Biochemist: The target is a peptidase S26 domain-containing protein from Candidatus Woykebacteria: MWFPFSRYKVVGHSMEPTFRDGDPLWVNRLSYLFSSPKLDDIVTIQLQGQRGKVLLKKIKKVTKDSKYFVEGLNKTDSYDSRHFGPIDKNKILGKVIKKY

The starting antibody Fv is: VH: EVQLQESGPSLVKPSQTLSLTCSVTGDSITSQYWSWIRKFPGNKLEYMGYISGRGSTLYHPSLKSRISITRDTSKNQYYLQLNSVTTEDTATYYCASDSDYVWGAGTTVTVSS VL: DIVLTQSPATLSVTPGDSVSLSCRASQSINKMLHWYQQKSHESPRLLIKYATTLESGIPSRFSGSGSGTDFTLSINSVETEDFGMYFCQQEYTDLWTFGGGTKLEIK

Co-folded model of the target and the binder:
């Protein structure tokens, strides 16, 4: 079921080579309304409230206190939890369903 | 609280296959990454590889031709298979949780003719 | 591959001494560095995660510092139960690597 999917354009290089700058994605922004983010999900995140950049990352760990350690697939060119630590669920905007 | 326990033979002959089982309690094996780590005589530690929450694997490049890590989610167990062992594979083998950093008690495997 | 170099290899001290153990990474690993203790015939025990975070249940005489390439484990007033091996481990890459260890032994 594609509803309620939204289109999202990849910005930056942190997910290369799998996701390249400008790649169009389907993102389900309601994936986590009634379920929790899971290990290995590809997600959109926003760290600095509504004015912060939207970043694309993979969930690498789920901590005991239900925080999420996220990393870019391009480890040498990714600003991620290796820098800012694990994040709360409310920083996770949606789940990437596929590249189109 | 996550707990891990290794089981398997303590003695394996050269050229045979080493097979170990890790039994996990306190968490589902689909909820984190799980690894095998070995400690050689002389205290050198080597990360052998992992199995992810979705069942994909990563192996140490030096072992890639001989190693297999698998799992059985219904038993909450994951496994190490190391083919064509030599005396250089003599070590204490640990299974470990990559998110909680909890290690099993370890099992010492001697490869000897 | 990220090489972790621990020094000294052996550190002989009297209970009550304060000590520092060094781990140096061959490239920056930010704070993705963990410290373990391993006593004879036991499995490794996590002491410090992410360079500075003390693991629950670990005595406060243990502390960690550093970021980038230079990391230190400090033990304030060594107790008799602290003797054993200490390892650092990096998790900046998917393939973990370990330092060669520092043996803390009684003088």
């Amino acid at each position: 079921m594609w509803f309620p999917f939204s289109r999202y354009k990849v910005v930056g290089h942190s997910m290369e080579p799998t996701f390249r700058d400008g790649d169009p994605l389907w993102v389900n922004r309601l994936s986590y309304l009634f379920s929790s983010p899971k290990l290995d999900d590809i997600v959109t995140i926003q760290l600095q409230g509504q004015r912060g950049k939207v970043l694309l990352k993979k969930i690498k760990k789920v901590t005991k206190d239900s925080k999420y350690f996220v990393e870019g697939l391009n480890k040498t060119d990714s600003y991620d939890s290796r820098h800012f630590g694990p994040i709360d669920k409310n920083k996770i905007l949606g789940k990437v369903i596929k590249k189109y | 609280e996550v707990q891990l326990q290794e089981s398997g033979p303590s003695l394996v002959k050269p050229s045979q296959t080493l097979s170990l089982t890790c039994s996990v309690t306190g968490d589902s094996i689909t909820s984190q990454y799980w690894s095998w780590i070995r400690k050689f005589p002389g205290n050198k530690l080597e990360y052998m590889g992992y199995i992810s929450g979705r069942g994909s694997t990563l192996y140490h490049p030096s072992l890639k031709s001989r190693i297999s890590i698998t799992r059985d989610t219904s038993k909450n167990q994951y496994y190490l298979q190391l083919n064509s062992v030599t005396t250089e594979d003599t070590a204490t083998y640990y299974c470990a949780s990559d998110s909680d950093y909890v290690w099993g008690a370890g099992t010492t495997v001697t490869v000897s003719s | 591959d990220i090489v972790l170099t621990q020094s000294p290899a052996t550190l002989s001290v009297t209970p009550g001494d304060s000590v520092s153990l060094s781990c140096r990474a061959s490239q920056s690993i930010n704070k993705m560095l963990h410290w373990y203790q391993q006593k004879s015939h036991e499995s490794p025990r996590l002491l410090i995660k992410y360079a500075t975070t003390l693991e629950s249940g670990i005595p406060s005489r243990f502390s960690g510092s550093g970021s980038g390439t230079d990391f230190t484990l400090s033990i304030n007033s060594v107790e008799t139960e602290d003797f054993g091996m200490y390892f650092c481990q990096q998790e900046y890459t998917d393939l973990w690597t370990f330092g060669g260890g520092t043996k803390l032994e009684i003088k």

Where does it sit?

Structural biologist: On a lysine-rich surface, running from Leu39 and Asp40 across Lys60, Lys61 and Phe69 to the helical Arg82 and His83. Antibody residues carry HC or LC, for heavy or light chain, and are numbered sequentially along each; unprefixed residues are the target's. All the structures and binding effects are computed, and only experiments could confirm them.

Biochemist: What does HC p.Ser99Asn do, in CDR-H3?

Structural biologist: Predicted binding is weaker. HC Ser99 only grazes Lys61, and the mutant cannot be placed reliably, so the contacts offer no explanation.

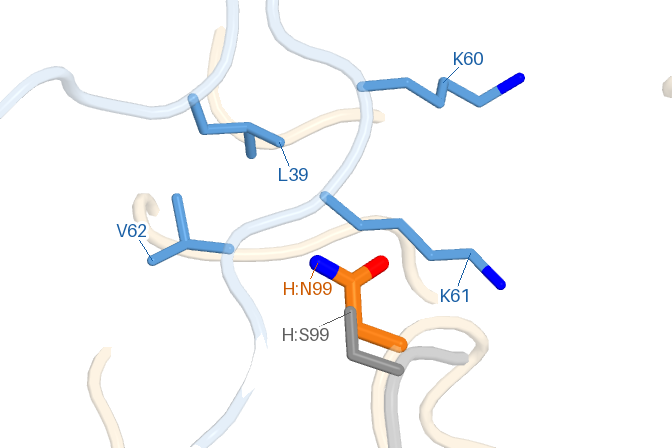
HC p.Ser99Asn near Leu39, Lys60, Lys61 and Val62, with the old side chain gray, the new one orange and target residues blue. These views use one predicted model apiece and draw its polar contacts as dashes; the text counts only contacts that most of the models share.

Biochemist: And HC p.Tyr33Ala together with LC p.Tyr50His?

Structural biologist: The pair weakens predicted binding, and the pose becomes uncertain. HC Tyr33, in CDR-H1, packs against Leu39, Asp40 and Lys60 and hydrogen-bonds to Asp40. LC Tyr50, in CDR-L2, rests on Phe69 and hydrogen-bonds to Lys61. Smaller side chains probably give up some of this, though either substitution could be responsible.

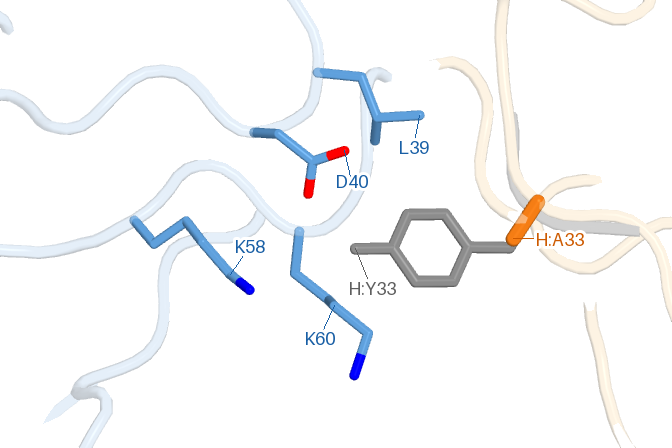
HC p.Tyr33Ala, overlaid on the parent's pose, with Leu39, Asp40, Lys58 and Lys60.

Biochemist: What about HC p.Asp100Val?

Structural biologist: Binding is predicted to be weaker, with no dependable pose. This CDR-H3 aspartate forms a salt bridge with Lys64, which uncharged valine cannot make; that may be the cost.

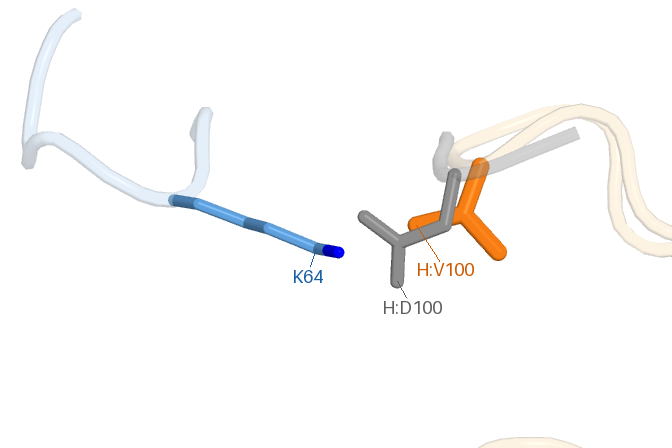
HC p.Asp100Val beside Lys64.

Biochemist: How does LC p.Asp94Trp fare, in CDR-L3?

Structural biologist: It has weaker predicted binding. LC Asp94 pairs with Lys60 and Lys75, despite the like charge of Glu71 nearby. The mutant's placement is unclear, but a bulky, neutral indole seems a poor partner for those lysines.

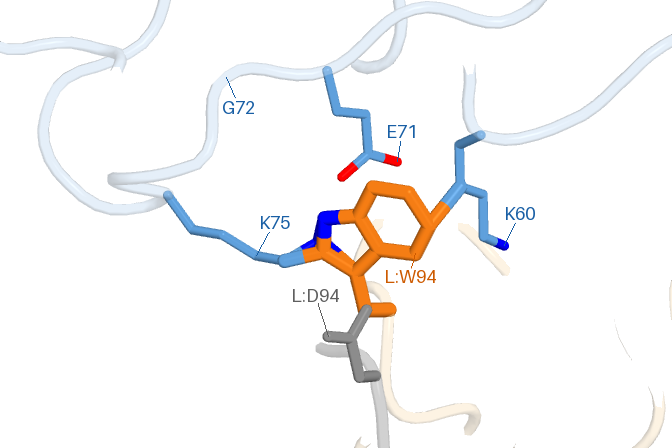
LC p.Asp94Trp among Lys60, Glu71, Gly72 and Lys75.

Biochemist: And HC p.Gln32Tyr, in CDR-H1?

Structural biologist: Predicted binding weakens. The glutamine merely brushes Leu39, and without a trustworthy pose for the tyrosine, the cause stays open.

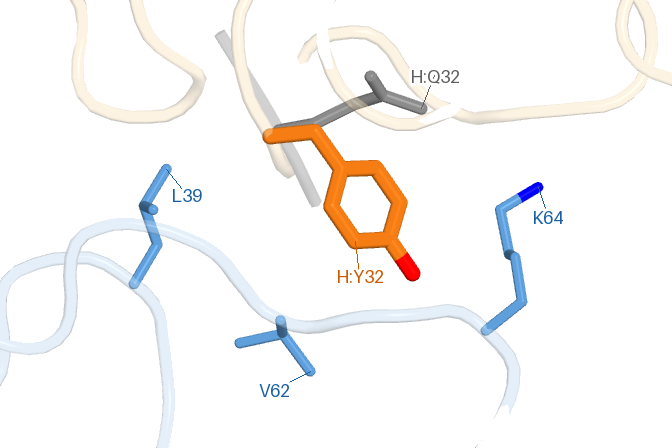
HC p.Gln32Tyr with Leu39, Val62 and Lys64.

Biochemist: What happens with HC p.Gly53Val, in CDR-H2?

Structural biologist: The prediction is weaker binding. HC Gly53 lies just within reach of Leu39 and Asp40. Branched valine might crowd them or strain the loop, but the mutant's geometry is too uncertain to tell.

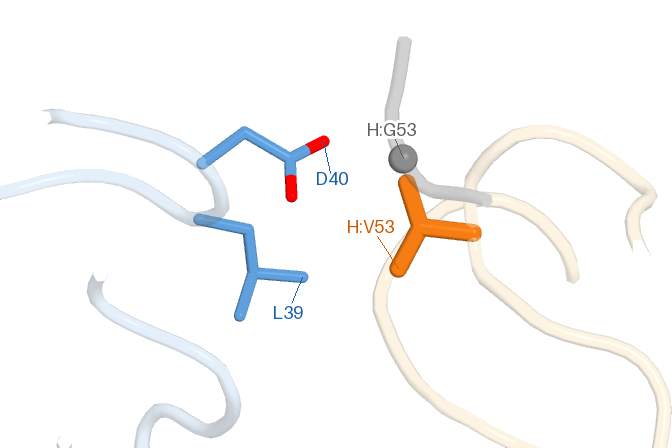
HC p.Gly53Val next to Leu39 and Asp40.

Biochemist: And its neighbor, with HC p.Arg54Lys?

Structural biologist: Predicted binding is stronger, and this becomes the parent sequence. The arginine packs on Asp40 and forms a salt bridge with Asp41, but sits near the positive Lys95. Lysine keeps the packing, while both the bridge and the close approach to Lys95 disappear from this model. Reduced repulsion may be the benefit.

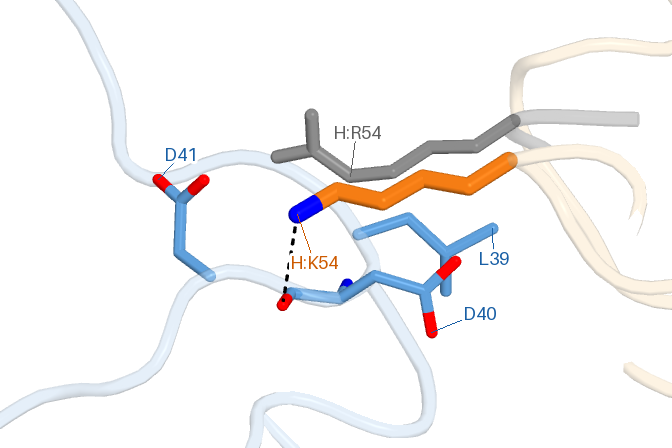
HC p.Arg54Lys with Leu39, Asp40 and Asp41.

Biochemist: On that parent, what do HC p.Ser99Thr and LC p.Met32Ala do?

Structural biologist: Together they make predicted binding much weaker, leaving no credible pose. HC Ser99 hardly reaches Lys61, whereas LC Met32, in CDR-L1, packs against Phe69 and Arg82. Losing that packing is a plausible cause, but the substitutions are not separated.

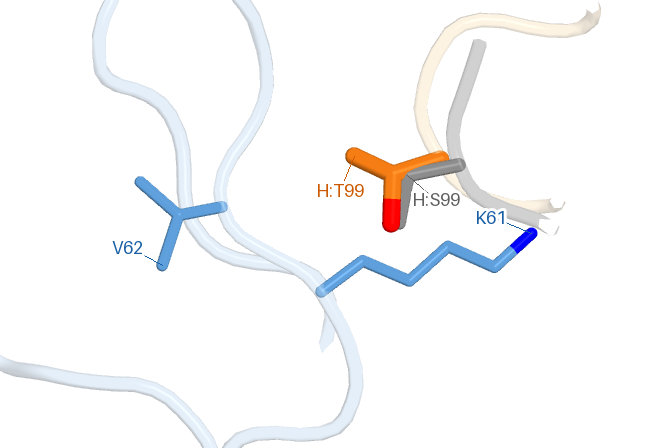
HC p.Ser99Thr near Lys61 and Val62.

Biochemist: What about LC p.Met32Trp alone?

Structural biologist: Much weaker binding is predicted, and the complex is poorly defined. Flexible methionine can adapt to Phe69 and Arg82, where a broad, rigid ring may not fit.

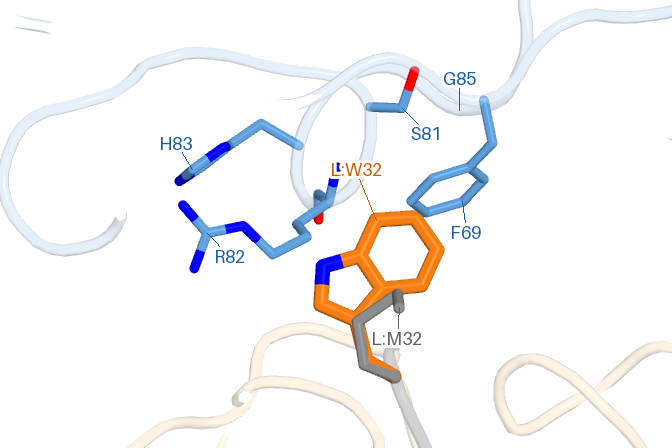
LC p.Met32Trp, overlaid on the parent's pose, with Phe69, Ser81, Arg82, His83 and Gly85.

Biochemist: And HC p.Tyr33Trp?

Structural biologist: Predicted binding becomes far weaker, with no settled pose. Tryptophan is aromatic too, but it is larger and lacks the hydroxyl. The fit against Leu39, Asp40 and Lys60 appears to need more than just a ring.

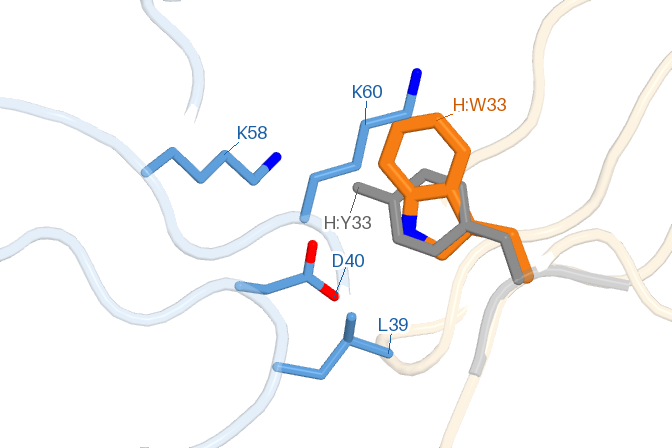
HC p.Tyr33Trp among Leu39, Asp40, Lys58 and Lys60.

Biochemist: How does HC p.Lys54Tyr compare?

Structural biologist: Predicted binding is essentially unchanged, so lysine stays. Tyrosine packs on Asp40 as lysine does, although HC Tyr33 loses its own packing there. Positive charge therefore seems dispensable at this position.

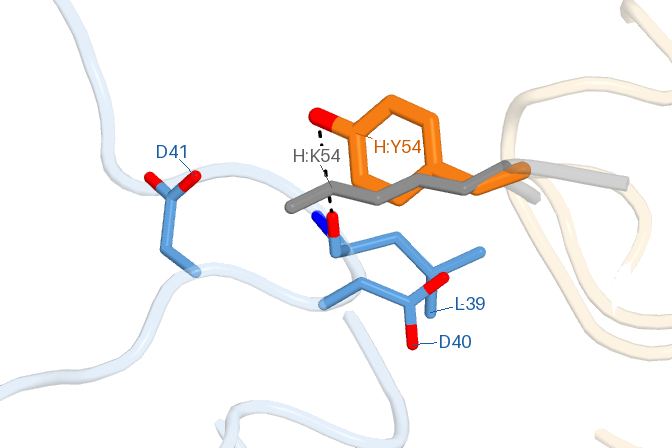
HC p.Lys54Tyr beside Leu39, Asp40 and Asp41.

Biochemist: And LC p.Thr93Leu, in CDR-L3?

Structural biologist: It makes little difference to predicted binding and is not kept. Threonine has no lasting target contact, and leucine only skims Lys75. Meanwhile LC Asn30 loses a hydrogen bond to the Arg82 backbone.

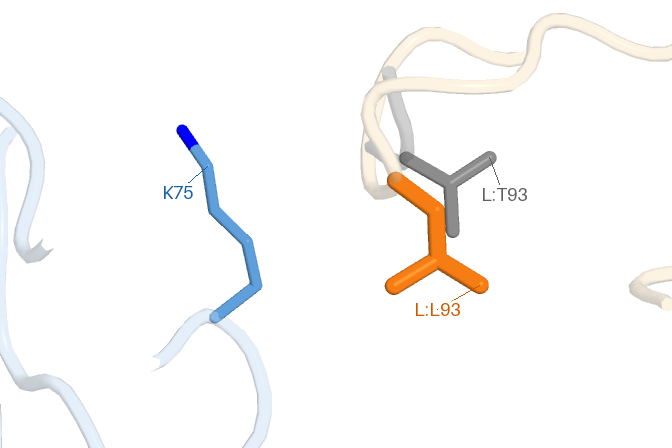
LC p.Thr93Leu near Lys75.

Biochemist: What about LC p.Tyr92His with LC p.Asp94Glu?

Structural biologist: This mutant is predicted to bind far more weakly, and its orientation is unresolved. LC Tyr92 packs on Arg82 and shares a backbone hydrogen bond with it, while LC Asp94 bridges Lys60 and Lys75. Histidine offers a smaller ring, and glutamate keeps the charge but extends it, perhaps toward Glu71. Either could matter.

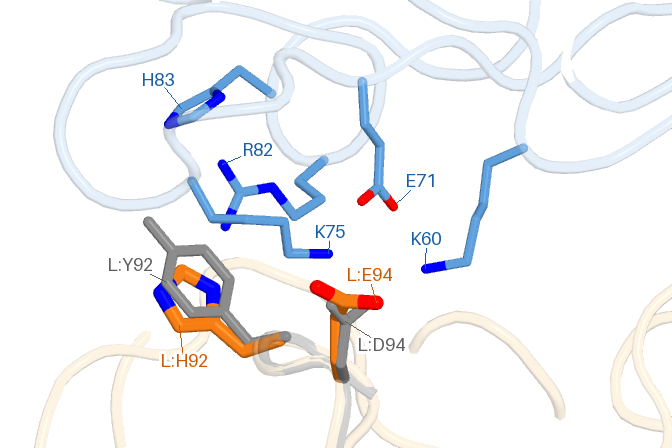
LC p.Tyr92His and LC p.Asp94Glu, overlaid on the parent's pose, with Lys60, Glu71, Lys75, Arg82 and His83.

Biochemist: And HC p.Tyr33Asp?

Structural biologist: Predicted binding is much weaker, and no convincing pose emerges. Aspartate removes the ring and would bring negative charge near Asp40. Taken with the tryptophan result, this suggests that tyrosine's shape and hydroxyl suit the spot.

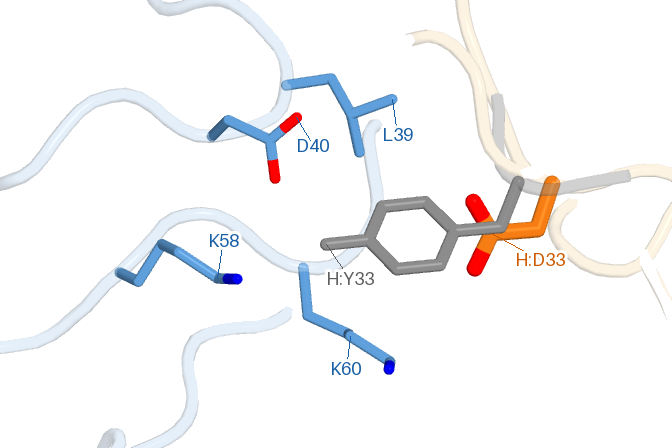
HC p.Tyr33Asp with Leu39, Asp40, Lys58 and Lys60.

Biochemist: What does LC p.Asn30Gln do, in CDR-L1?

Structural biologist: It strengthens predicted binding and joins the parent sequence. Asparagine hydrogen-bonds to the Arg82 backbone; glutamine, one methylene longer, packs on His83 instead. LC Tyr92 also gains a hydrogen bond to His83, so the benefit probably lies in a closer fit around that histidine.

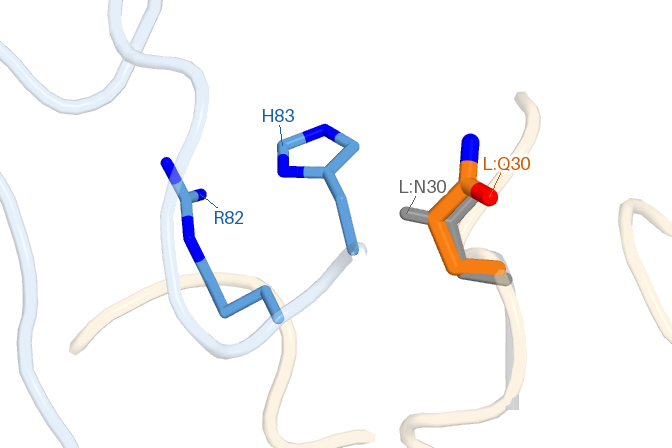
LC p.Asn30Gln beside Arg82 and His83.

Biochemist: And HC p.Asp98Glu combined with HC p.Ser99Asn?

Structural biologist: Stronger binding is predicted, and both enter the parent sequence. HC Glu98 preserves the backbone hydrogen bond to Lys61. Where serine only grazes Lys61, HC Asn99 packs on it and hydrogen-bonds to the Val62 backbone. Yet that asparagine alone weakens predicted binding in the starting sequence, so its effect seems to depend on context, whether HC Glu98 or the earlier substitutions. Neither change can take sole credit.

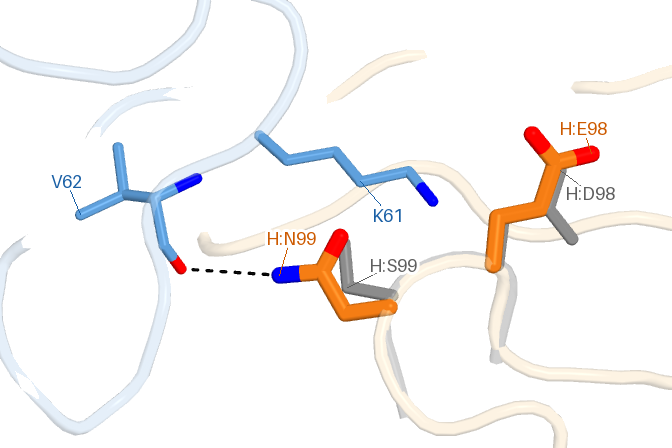
HC p.Asp98Glu and HC p.Ser99Asn with Lys61 and Val62.

Biochemist: What about HC p.Glu98Gln plus HC p.Asn99His?

Structural biologist: Predicted binding turns weaker. HC Gln98 loses the backbone hydrogen bond and scarcely meets Lys61. HC His99 packs on Leu39 and Lys61 and bonds to the backbone of Lys60 instead of Val62. Elsewhere, LC Glu91 loses its salt bridge with Lys61, and LC Tyr92 its packing on His83. The pair may disturb the arrangement around Lys61.

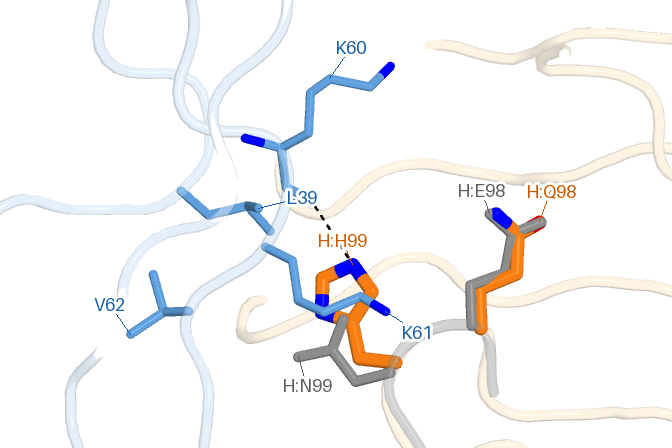
HC p.Glu98Gln and HC p.Asn99His with Leu39, Lys60, Lys61 and Val62.

Biochemist: And HC p.Glu98Asn by itself?

Structural biologist: Predicted binding holds about level, and glutamate stays. Asparagine retains the backbone hydrogen bond to Lys61, which suggests that this bond matters more than the side chain's charge.

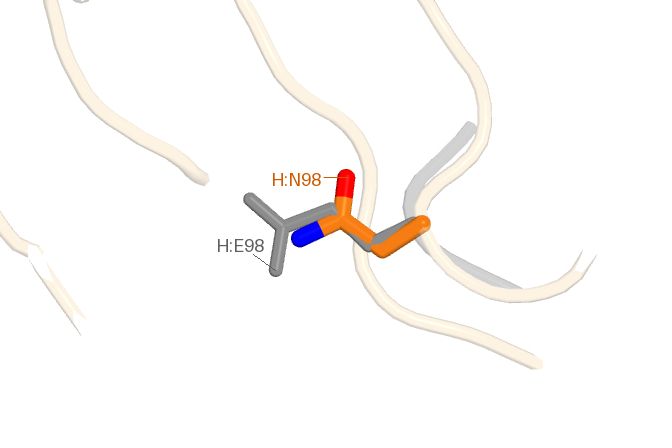
HC p.Glu98Asn, with no target residue near enough to be drawn.

Biochemist: Which design comes out best overall?

Structural biologist: The one carrying HC p.Arg54Lys, HC p.Asp98Glu, HC p.Ser99Asn and LC p.Asn30Gln: VH: EVQLQESGPSLVKPSQTLSLTCSVTGDSITSQYWSWIRKFPGNKLEYMGYISGKGSTLYHPSLKSRISITRDTSKNQYYLQLNSVTTEDTATYYCASENDYVWGAGTTVTVSS VL: DIVLTQSPATLSVTPGDSVSLSCRASQSIQKMLHWYQQKSHESPRLLIKYATTLESGIPSRFSGSGSGTDFTLSINSVETEDFGMYFCQQEYTDLWTFGGGTKLEIK

Its predicted binding is far stronger than the starting antibody's, though the modelled interface is only moderately certain. In this model HC Lys54 does form a salt bridge with Asp41, and HC Tyr33 also hydrogen-bonds to Lys58, while the bridge from HC Asp100 to Lys64 is absent.

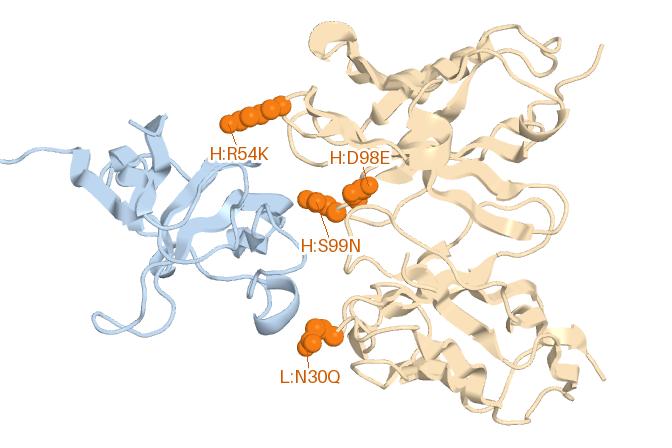
The final complex, with the target pale blue, the antibody pale orange and the side chains that differ from the start as orange spheres.

Biochemist: So what does this target want from a binder?

Structural biologist: The predictions favor acidic and hydrogen-bonding partners for its lysines, with well-fitted packing on either side. Lys61 is the hub, held by LC Glu91, LC Tyr50, HC Tyr101 and the backbone at HC 98. In the final background, HC Asn99 adds packing there and reaches Val62. Lys60 and Lys75 suit the short, acidic LC Asp94.

On one flank, Leu39 and Asp40 favor tyrosine at HC 33, with lysine or tyrosine at HC 54. On the other, Phe69, Arg82 and His83 are covered by flexible LC Met32, aromatic LC Tyr92 and the longer amide of LC Gln30.

The predictions argue against replacing HC Tyr33, adding bulk at HC Gln32, HC Gly53 or LC Met32, and trading LC Asp94 or HC Asp100 for hydrophobic residues. Every gain in predicted binding comes from modest changes among polar side chains that leave those anchors in place.